Antibody variants against a Mucilaginibacter TonB C-terminal domain-containing protein

Target, a TonB C-terminal domain-containing protein from Mucilaginibacter: MKRIIFIIALISLYSCAFAQKKDAGTKAQPKRELPAPFKGGIDTLFQFFKDNLTVSPQIIKAKATGLAMFKLTVDSKGMITSIVVYYADDYLLTQPAIDALRRTNGKWVIPSEVSSYDFIVQFSFNYKPDTSIRPAALKAILDYYQHHSPINATDQVPLNYATLLPTIIVNYE

Starting antibody Fv, numbered sequentially along each chain: VH: QVQLQESGPGLVKPSQTLSLTCSFSGFSLSKGLEGVGWIRQPSGKGLEWLAHIYPKDYKNYNPSLKSRLTISKDTSKNQVSLKITSVTAADTAVYFCAHVKLTKSGKRYWGQGTLVTVSS VL: DIQMTQSTSSLSASVGDRVTITCRASQSINGIVNWYQQKPGKAVKLLIYYASNLQSGVPSRFSGSGSGTDYTLTISSLQQEDFATYFCQQQDSYPWTFGQGTKLEIK

Here is the predicted structure of the unmutated complex.
């Protein structure tokens, strides 16, 4: 269980780095309040993925674990114009995440002064056996790390300004 | 440049298994976010989505046909196969394969289609 | 299953006309709607994806719009090469379903 806490802490450090970048990038500090990025707020966003992300049989069989990170571009109507895979620990993790991301079409809110905006959306997939880690379950997790297939994005685009969303935690048995 | 071409038997008798092959070029099914989907069109009727397959055997089927459909790939040959068991006259259609990309909606590249007739 | 209905099966128009083709979903959807053009003897062509995004290489006279249950494809000034059958498709939920098509014919 310490691995889940460690992953959350690392993601929290990225959020802190984003806040410090805000201070470094502004000489005069205009009051800029970004709208809540998802209709209904952050709790609605988490509930949406809980309801709409289905972990694939391939992920369950492989006990696939790790991050999948995307850049999502939306227009002023909250409609998706682009999804780019920035990083994933495994190809397997990208597929259900992208399917769930596509279903967010029309649900995003961007600042009123822009016609297009970027979000960084991260998913953390975690295999959680029922009770305690047994030697067989630990072996399965270690075997996965030895055989996983990480990817780098083929269509990486440099970030200018983007909102880093809280990590979406996907726990499965 | 993405290209796809279907091949099939032309004529199949009722109750037999229909086997179709999509041969493609310009992308790969070994890794990445690109895949192949199957669509059919009965004469004078609309289009019906059947199945698709991506790398790592990520695949989905039309639920109304799922018990009869099998999609598979041969990554080294750049081929995707679709099998439909227990065919009837209702399975007579033009069958298309098409390129799909997981991060995009819609199918940009389609094959010409191959006609399959189910008849005694 | 989400049914997509194109209420007009055939539409007659002249070159230069503005044409609107409609597609209605049987329930509210999140707007993952594609539009395709089909001509005899030619490969099916994607025109619009995500309801309103123009596919690369498609002329700007084509546009898409809509939300909820109602989606439209518009051709602002019809050209001779635009006479074809047009299909909508939803990809909000499986199975991905198509409208029955609208045949656009020369008047």

All structures and outcomes here are computed predictions, untested by experiment.

The first design makes the swaps VL Ala51→Val and Asn53→Phe. Ala51 grazes target Met79, and Asn53 hydrogen-bonds to the backbone of target Ile80. Would it bind less well than the start?

Prediction: Yes, less well, so the start remains the current lead. No reliable pose emerges to show why, though phenylalanine's side chain cannot make that hydrogen bond.

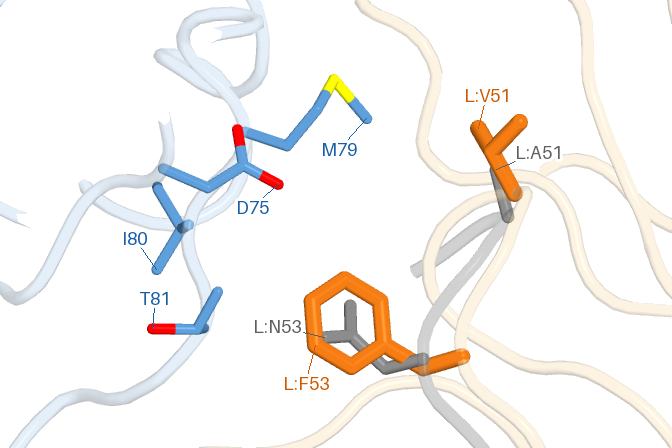
VL Ala51→Val and Asn53→Phe near target Met79 and Ile80, with old side chains gray, new ones orange and target residues blue. The close-ups each come from a single predicted structure, whose polar contacts are dashed; only those that persist from model to model count as bonds in the text.

VH Tyr58 rests against target Ser56 and Gln95 and hydrogen-bonds to Asp99, while VL Ile32 lies against target Arg102 and Asn105. How do VH Tyr58→Thr and VL Ile32→Asp rate for binding?

Prediction: Very harmful, most likely. The binder cannot be placed with confidence, but losing two bulky packing side chains is a plausible cause.

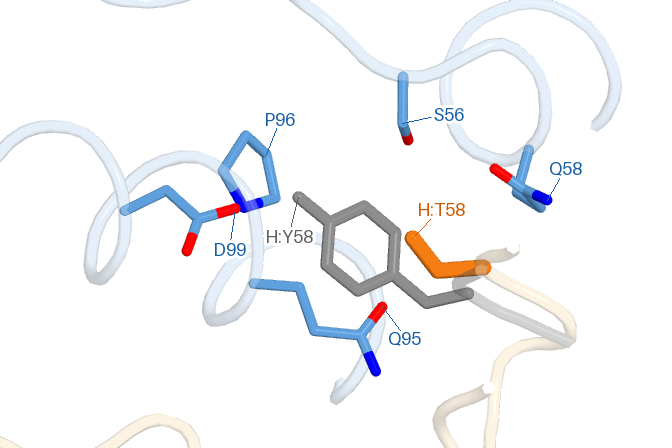
VH Tyr58→Thr, laid onto the earlier pose, near target Ser56, Gln95 and Asp99.

VH Lys104, in CDR-H3, only brushes target Arg102. Is VH Lys104→Asn an upgrade?

Prediction: Yes, an upgrade, and it becomes the current lead. Asparagine touches Arg102 just as lightly, while VH Leu33 gains contact with target Ile98. Removing a positive charge near the arginine may relieve repulsion.

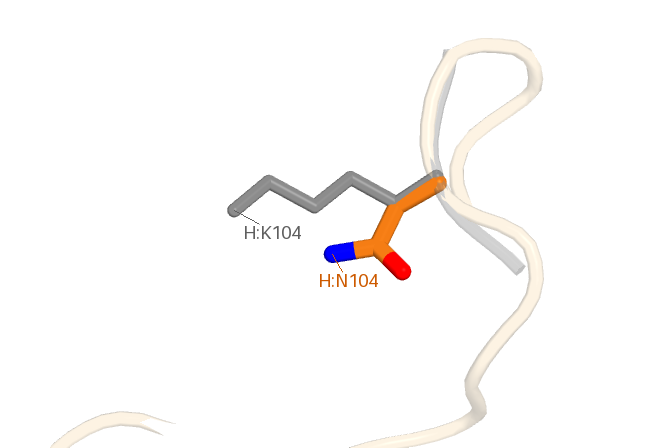
VH Lys104→Asn, with no target residue close enough to draw.

VL Ile32 sits against target Arg102 and Asn105, and VL Asp92 now scarcely reaches target Arg103. Would a design with VL Ile32→Leu and Asp92→Phe bind less well than the current lead?

Prediction: No, it would bind better, and both swaps carry forward. Leu32 adds target Arg103 to its contacts, and Phe92 lies against that arginine and bonds to it through its own backbone. Covering the arginine's long side chain may outweigh contacts lost elsewhere, though neither swap is tested alone.

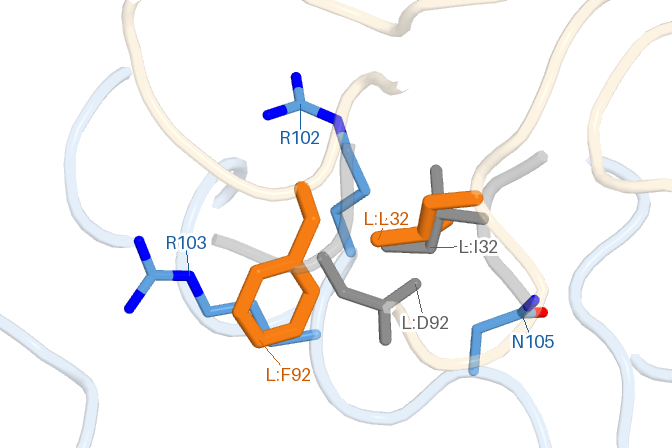
VL Ile32→Leu and Asp92→Phe beside target Arg102, Arg103 and Asn105.

VH Thr103 contacts target Ile83, and VL Asn30 hydrogen-bonds with target Arg103 and Asn105. How do VH Thr103→Lys and VL Asn30→Gln rate?

Prediction: Harmful, most likely. Lys103 adds a bond to the backbone of target Ile83 and Gln30 adds one to target Lys107, while VL Tyr50 leaves target Arg102. These contacts do not readily explain the decline.

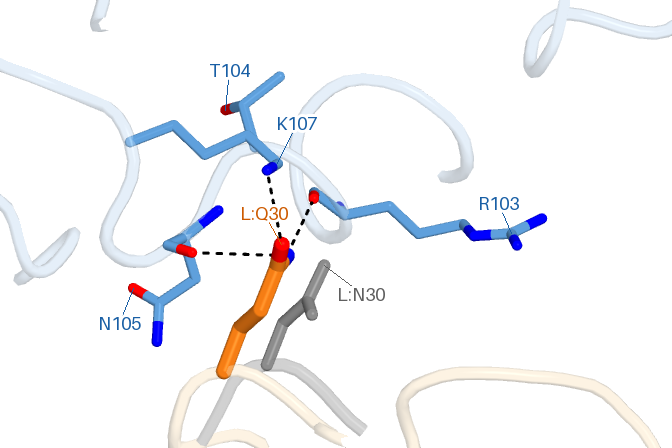
VL Asn30→Gln near target Arg103, Asn105 and Lys107.

In the current lead, VL Asn53 skims target Ile80 and Thr81, and VL Gln91 hardly meets target Arg102. Is VL Asn53→Arg with Gln91→Ser an upgrade?

Prediction: Yes, and this design takes the lead. Arg53 forms a salt bridge with target Asp75, bonds to the Ile80 backbone and leans on Thr81. Ser91 holds target Arg102 through both backbone and side chain. Longer reach at one site and a compact polar group at the other may each help.

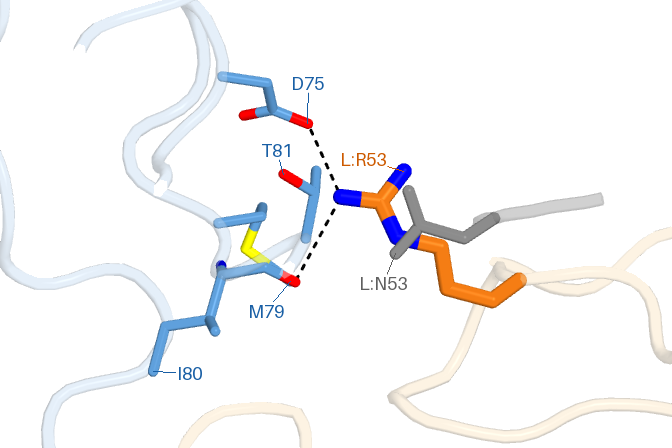
VL Asn53→Arg near target Asp75, Ile80 and Thr81.

VL Tyr50 rests on target Asn105, and VL Tyr94 hydrogen-bonds to target Asp99. Would VL Tyr50→Met with Tyr94→Phe bind less well?

Prediction: No, about as well, and the lead is unchanged. Met50 makes only glancing contact, Phe94 has no steady partner, and VH Tyr58 also loses its bond to target Asp99. Those hydrogen bonds therefore seem dispensable here.

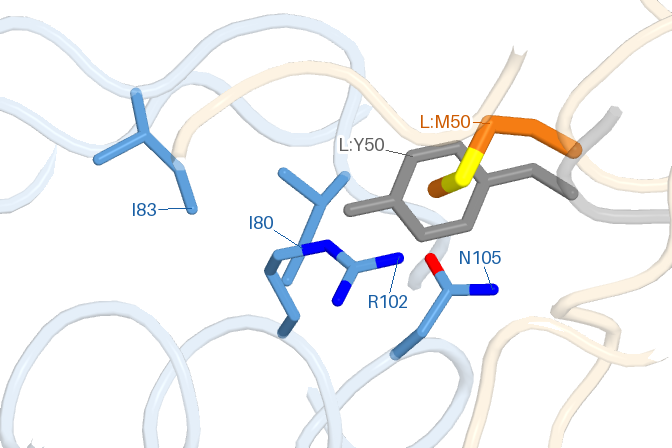
VL Tyr50→Met near target Ile80, Arg102 and Asn105.

The backbone of VH Gly32 bonds to target Tyr91, VH Tyr58 engages target Ser56, Gln95 and Asp99, and VH Ser105 grazes target Arg102. How do VH Gly32→Phe, Tyr58→Gln and Ser105→Glu rate together?

Prediction: Neutral, most likely, and none is kept. Phe32 meets target Tyr91 and Ile151, Gln58 lies along target Tyr91, Leu92 and Gln95, and Glu105 makes no lasting contact. New packing around Tyr91 may offset what is lost.

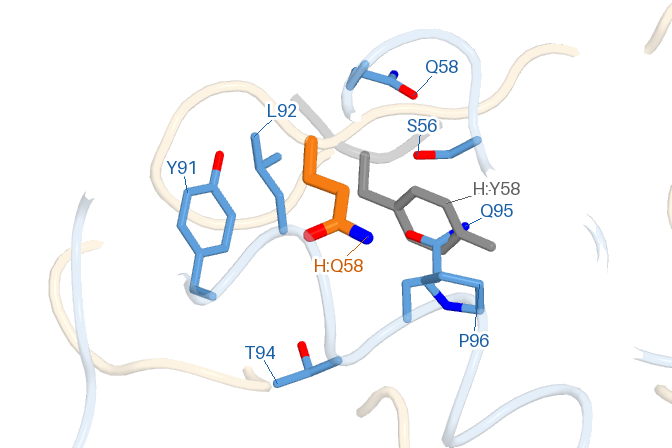
VH Tyr58→Gln near target Ser56, Tyr91, Leu92 and Gln95.

VH Pro55 touches target Tyr91 and bonds through its backbone to Gln95. VH Ser105 brushes target Arg102, and VL Leu32 covers target Arg102, Arg103 and Asn105. Is combining VH Pro55→Ile, VH Ser105→Arg and VL Leu32→Pro an upgrade?

Prediction: No, a large downgrade, with no dependable pose. Removing one proline and adding another could reshape two loops, and the new arginine may repel target Arg102.

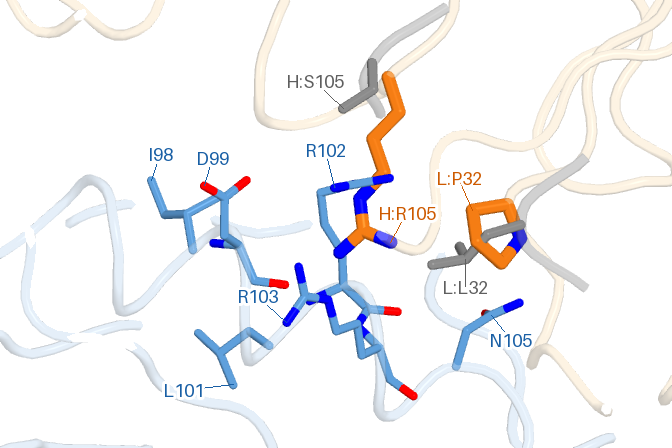
VH Ser105→Arg and VL Leu32→Pro, laid onto the earlier pose, near target Arg102, Arg103 and Asn105.

VH Leu102 nestles against target Gln95 and Ile98, and VL Arg53 engages target Asp75, Ile80 and Thr81. Would VH Leu102→Ile with VL Arg53→Asn bind less well?

Prediction: Yes, less well. Ile102 keeps both partners and adds target Tyr91, but Asn53 gives up the salt bridge and hydrogen bond. That loss may contribute, as may the lost backbone bonds from VH Gly32 and Pro55.

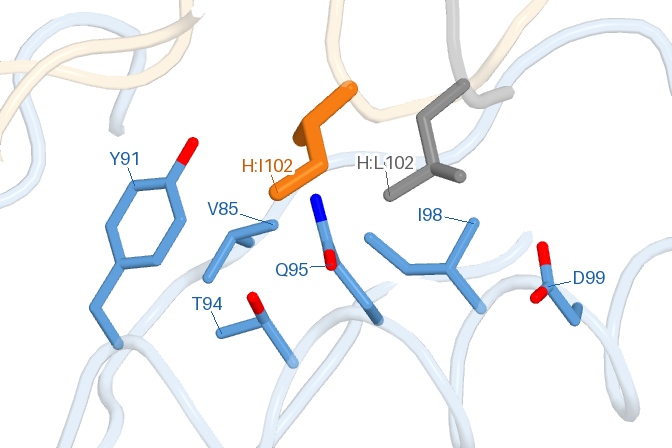
VH Leu102→Ile near target Tyr91, Gln95 and Ile98.

VH Thr103 sits against target Ile83 and Ile98, VL Leu32 against target Arg102, Arg103 and Asn105, and VL Tyr50 against that same asparagine. How do VH Thr103→Gln, VL Leu32→Ile and VL Tyr50→Arg rate?

Prediction: Very harmful, most likely. All three new side chains touch the target only lightly, suggesting that the close fit loosens across both chains. No single swap can be blamed.

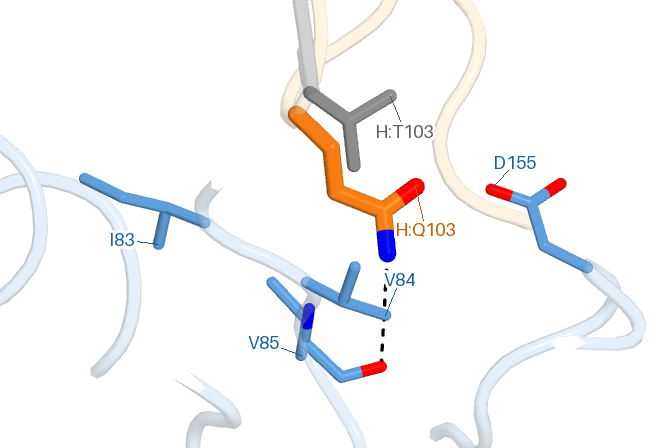
VH Thr103→Gln near target Ile83, Val84 and Val85, with the old binder laid onto the new pose.

VL Gly31 just reaches target Asn105, and VL Phe92 lies against target Arg103 with a backbone bond to it. Is VL Gly31→Arg with Phe92→Ile an upgrade?

Prediction: No, a large downgrade. Arg31 finds target Met79, but Ile92 keeps only the backbone bond, and VL Asn30 loses its bond to target Arg103. Uncovering that arginine may be costly, and replacing glycine may strain the loop.

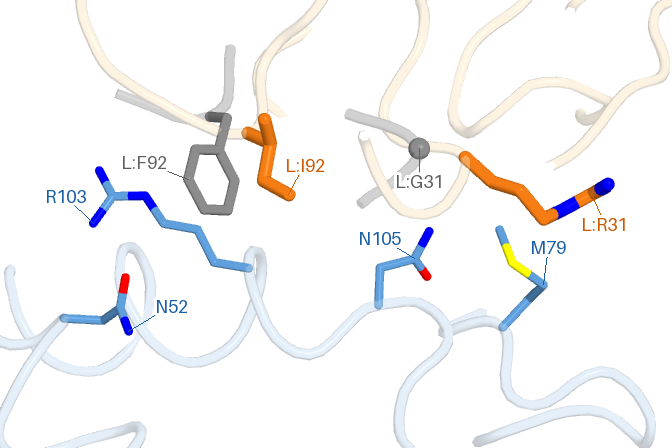
VL Gly31→Arg and Phe92→Ile near target Met79, Arg103 and Asn105.

VH Lys56 runs along target Tyr91 and Leu92, while VH Lys101 and Lys107 have no steady target partner. Would VH Lys56→Tyr, Lys101→Ile and Lys107→Phe together bind less well?

Prediction: No, better, and this becomes the current lead. Tyr56 rests on target Tyr91, while Ile101 and Phe107 still lack stable contacts. VH Leu33 gains a backbone bond to target Tyr91, and VH Tyr58 reaches target Pro96. Less positive charge or better-supported loops could explain the gain.

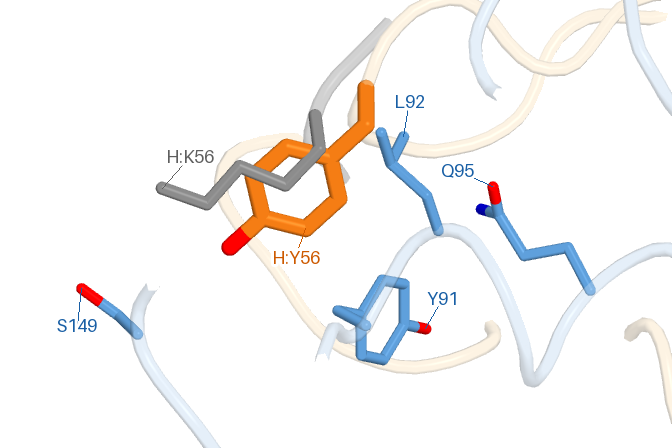
VH Lys56→Tyr near target Tyr91, Leu92 and Gln95.

VH Tyr58 now contacts target Ser56, Gln95 and Pro96 and bonds to Asp99. VL Arg53 bonds to the backbone of target Ile80 and touches Thr81. How do VH Tyr58→Phe and VL Arg53→Trp rate?

Prediction: Harmful, most likely. Phe58 keeps target Ser56 and Gln95, and Trp53 keeps target Thr81, but both hydrogen bonds disappear. Aromatic bulk apparently does not make up for the combined loss.

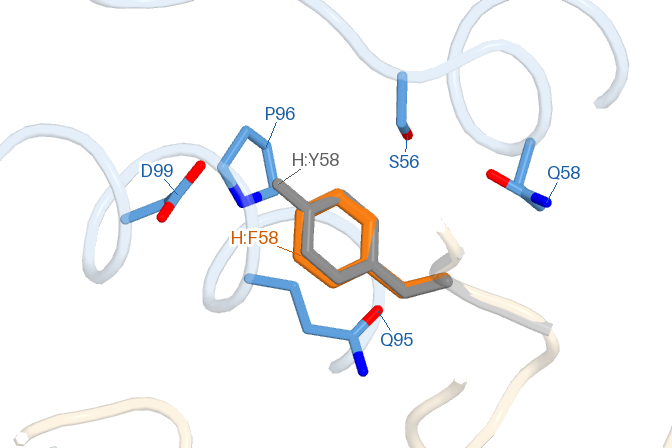
VH Tyr58→Phe near target Ser56, Gln95, Pro96 and Asp99.

VH Ser105 now lies against target Arg102 and hydrogen-bonds to it, as VL Tyr94 does with target Asp99. Is VH Ser105→Lys with VL Tyr94→Asn an upgrade?

Prediction: No, a downgrade. Lys105 makes a salt bridge with target Asp99 but brings its positive charge close to Arg102, and Asn94 loses steady contact. Repulsion and lost packing may outweigh the bridge.

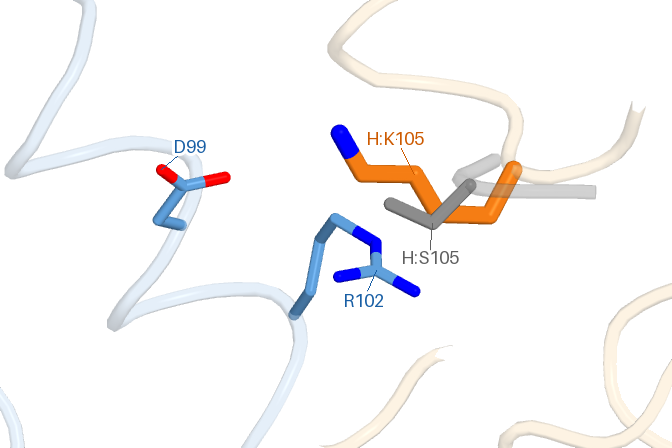
VH Ser105→Lys near target Asp99 and Arg102.

VH Ser105 has that same hold on target Arg102. Would a design with only VH Ser105→Arg bind less well?

Prediction: Yes, less well. Arg105 leaves target Arg102 and merely grazes Thr81, while VL Tyr50 loses target Asn105. A long, positive side chain probably cannot settle beside the arginine as serine does.

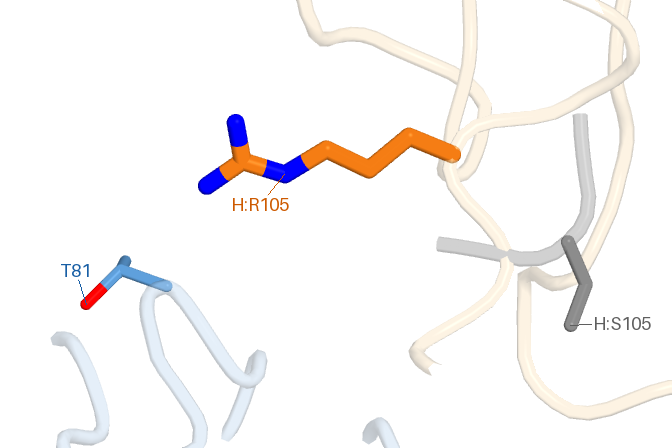
VH Ser105→Arg near target Thr81, with the old binder laid onto the new pose.

VH Tyr54 skims target Gln95, VH Tyr58 engages target Ser56, Gln95, Pro96 and Asp99, and VL Ser91 bonds to target Arg102. How do VH Tyr54→Leu, VH Tyr58→Asp and VL Ser91→Ala rate?

Prediction: Very harmful, most likely. Leu54 and Asp58 make only faint contact, Ala91 retains just its backbone bond, and VH backbone bonds to target Tyr91 and Gln95 vanish. The lost packing and bonds probably add up, and target Asp99 may repel the new aspartate.

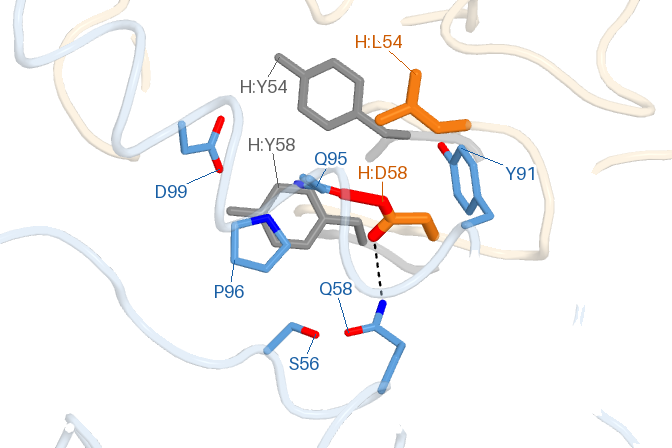
VH Tyr54→Leu and Tyr58→Asp near target Tyr91, Gln95 and Asp99.

The best design overall, predicted to bind far better than the start, carries VH Lys56→Tyr, Lys101→Ile, Lys104→Asn and Lys107→Phe, plus VL Ile32→Leu, Asn53→Arg, Gln91→Ser and Asp92→Phe.

Its sequence: VH: QVQLQESGPGLVKPSQTLSLTCSFSGFSLSKGLEGVGWIRQPSGKGLEWLAHIYPYDYKNYNPSLKSRLTISKDTSKNQVSLKITSVTAADTAVYFCAHVILTNSGFRYWGQGTLVTVSS VL: DIQMTQSTSSLSASVGDRVTITCRASQSINGLVNWYQQKPGKAVKLLIYYASRLQSGVPSRFSGSGSGTDYTLTISSLQQEDFATYFCQQSFSYPWTFGQGTKLEIK

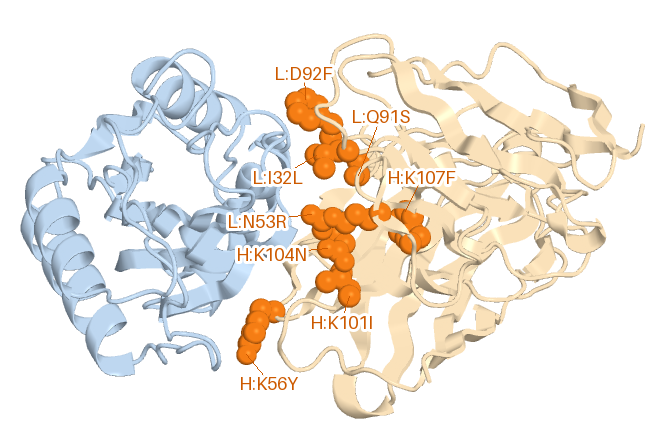
The whole complex, with the target pale blue, the binder pale orange and side chains that differ from the start as orange spheres.

What does this target want from a binder? Around target Arg102 and Arg103, the predictions favor uncharged partners: leucine at VL 32 and an aromatic ring at VL 92 for packing, with small hydrogen-bonding serines at VL 91 and VH 105. They also favor arginine at VL 53, reaching the backbone of target Ile80. Along the target helix from Tyr91 to Asp99, the modelled interface rests on aromatic VH Tyr56 and Tyr58, nonpolar VH Leu33 and Leu102, and compact VH Thr103.

The predictions disfavor positive charge at VH 104 and 105, the only positions tested alone. Less certainly, since the swaps come in groups, they argue against aspartate or proline at VL 32, aromatics at VL 53, and short side chains at VH 58, where glutamine is tolerated in one combination.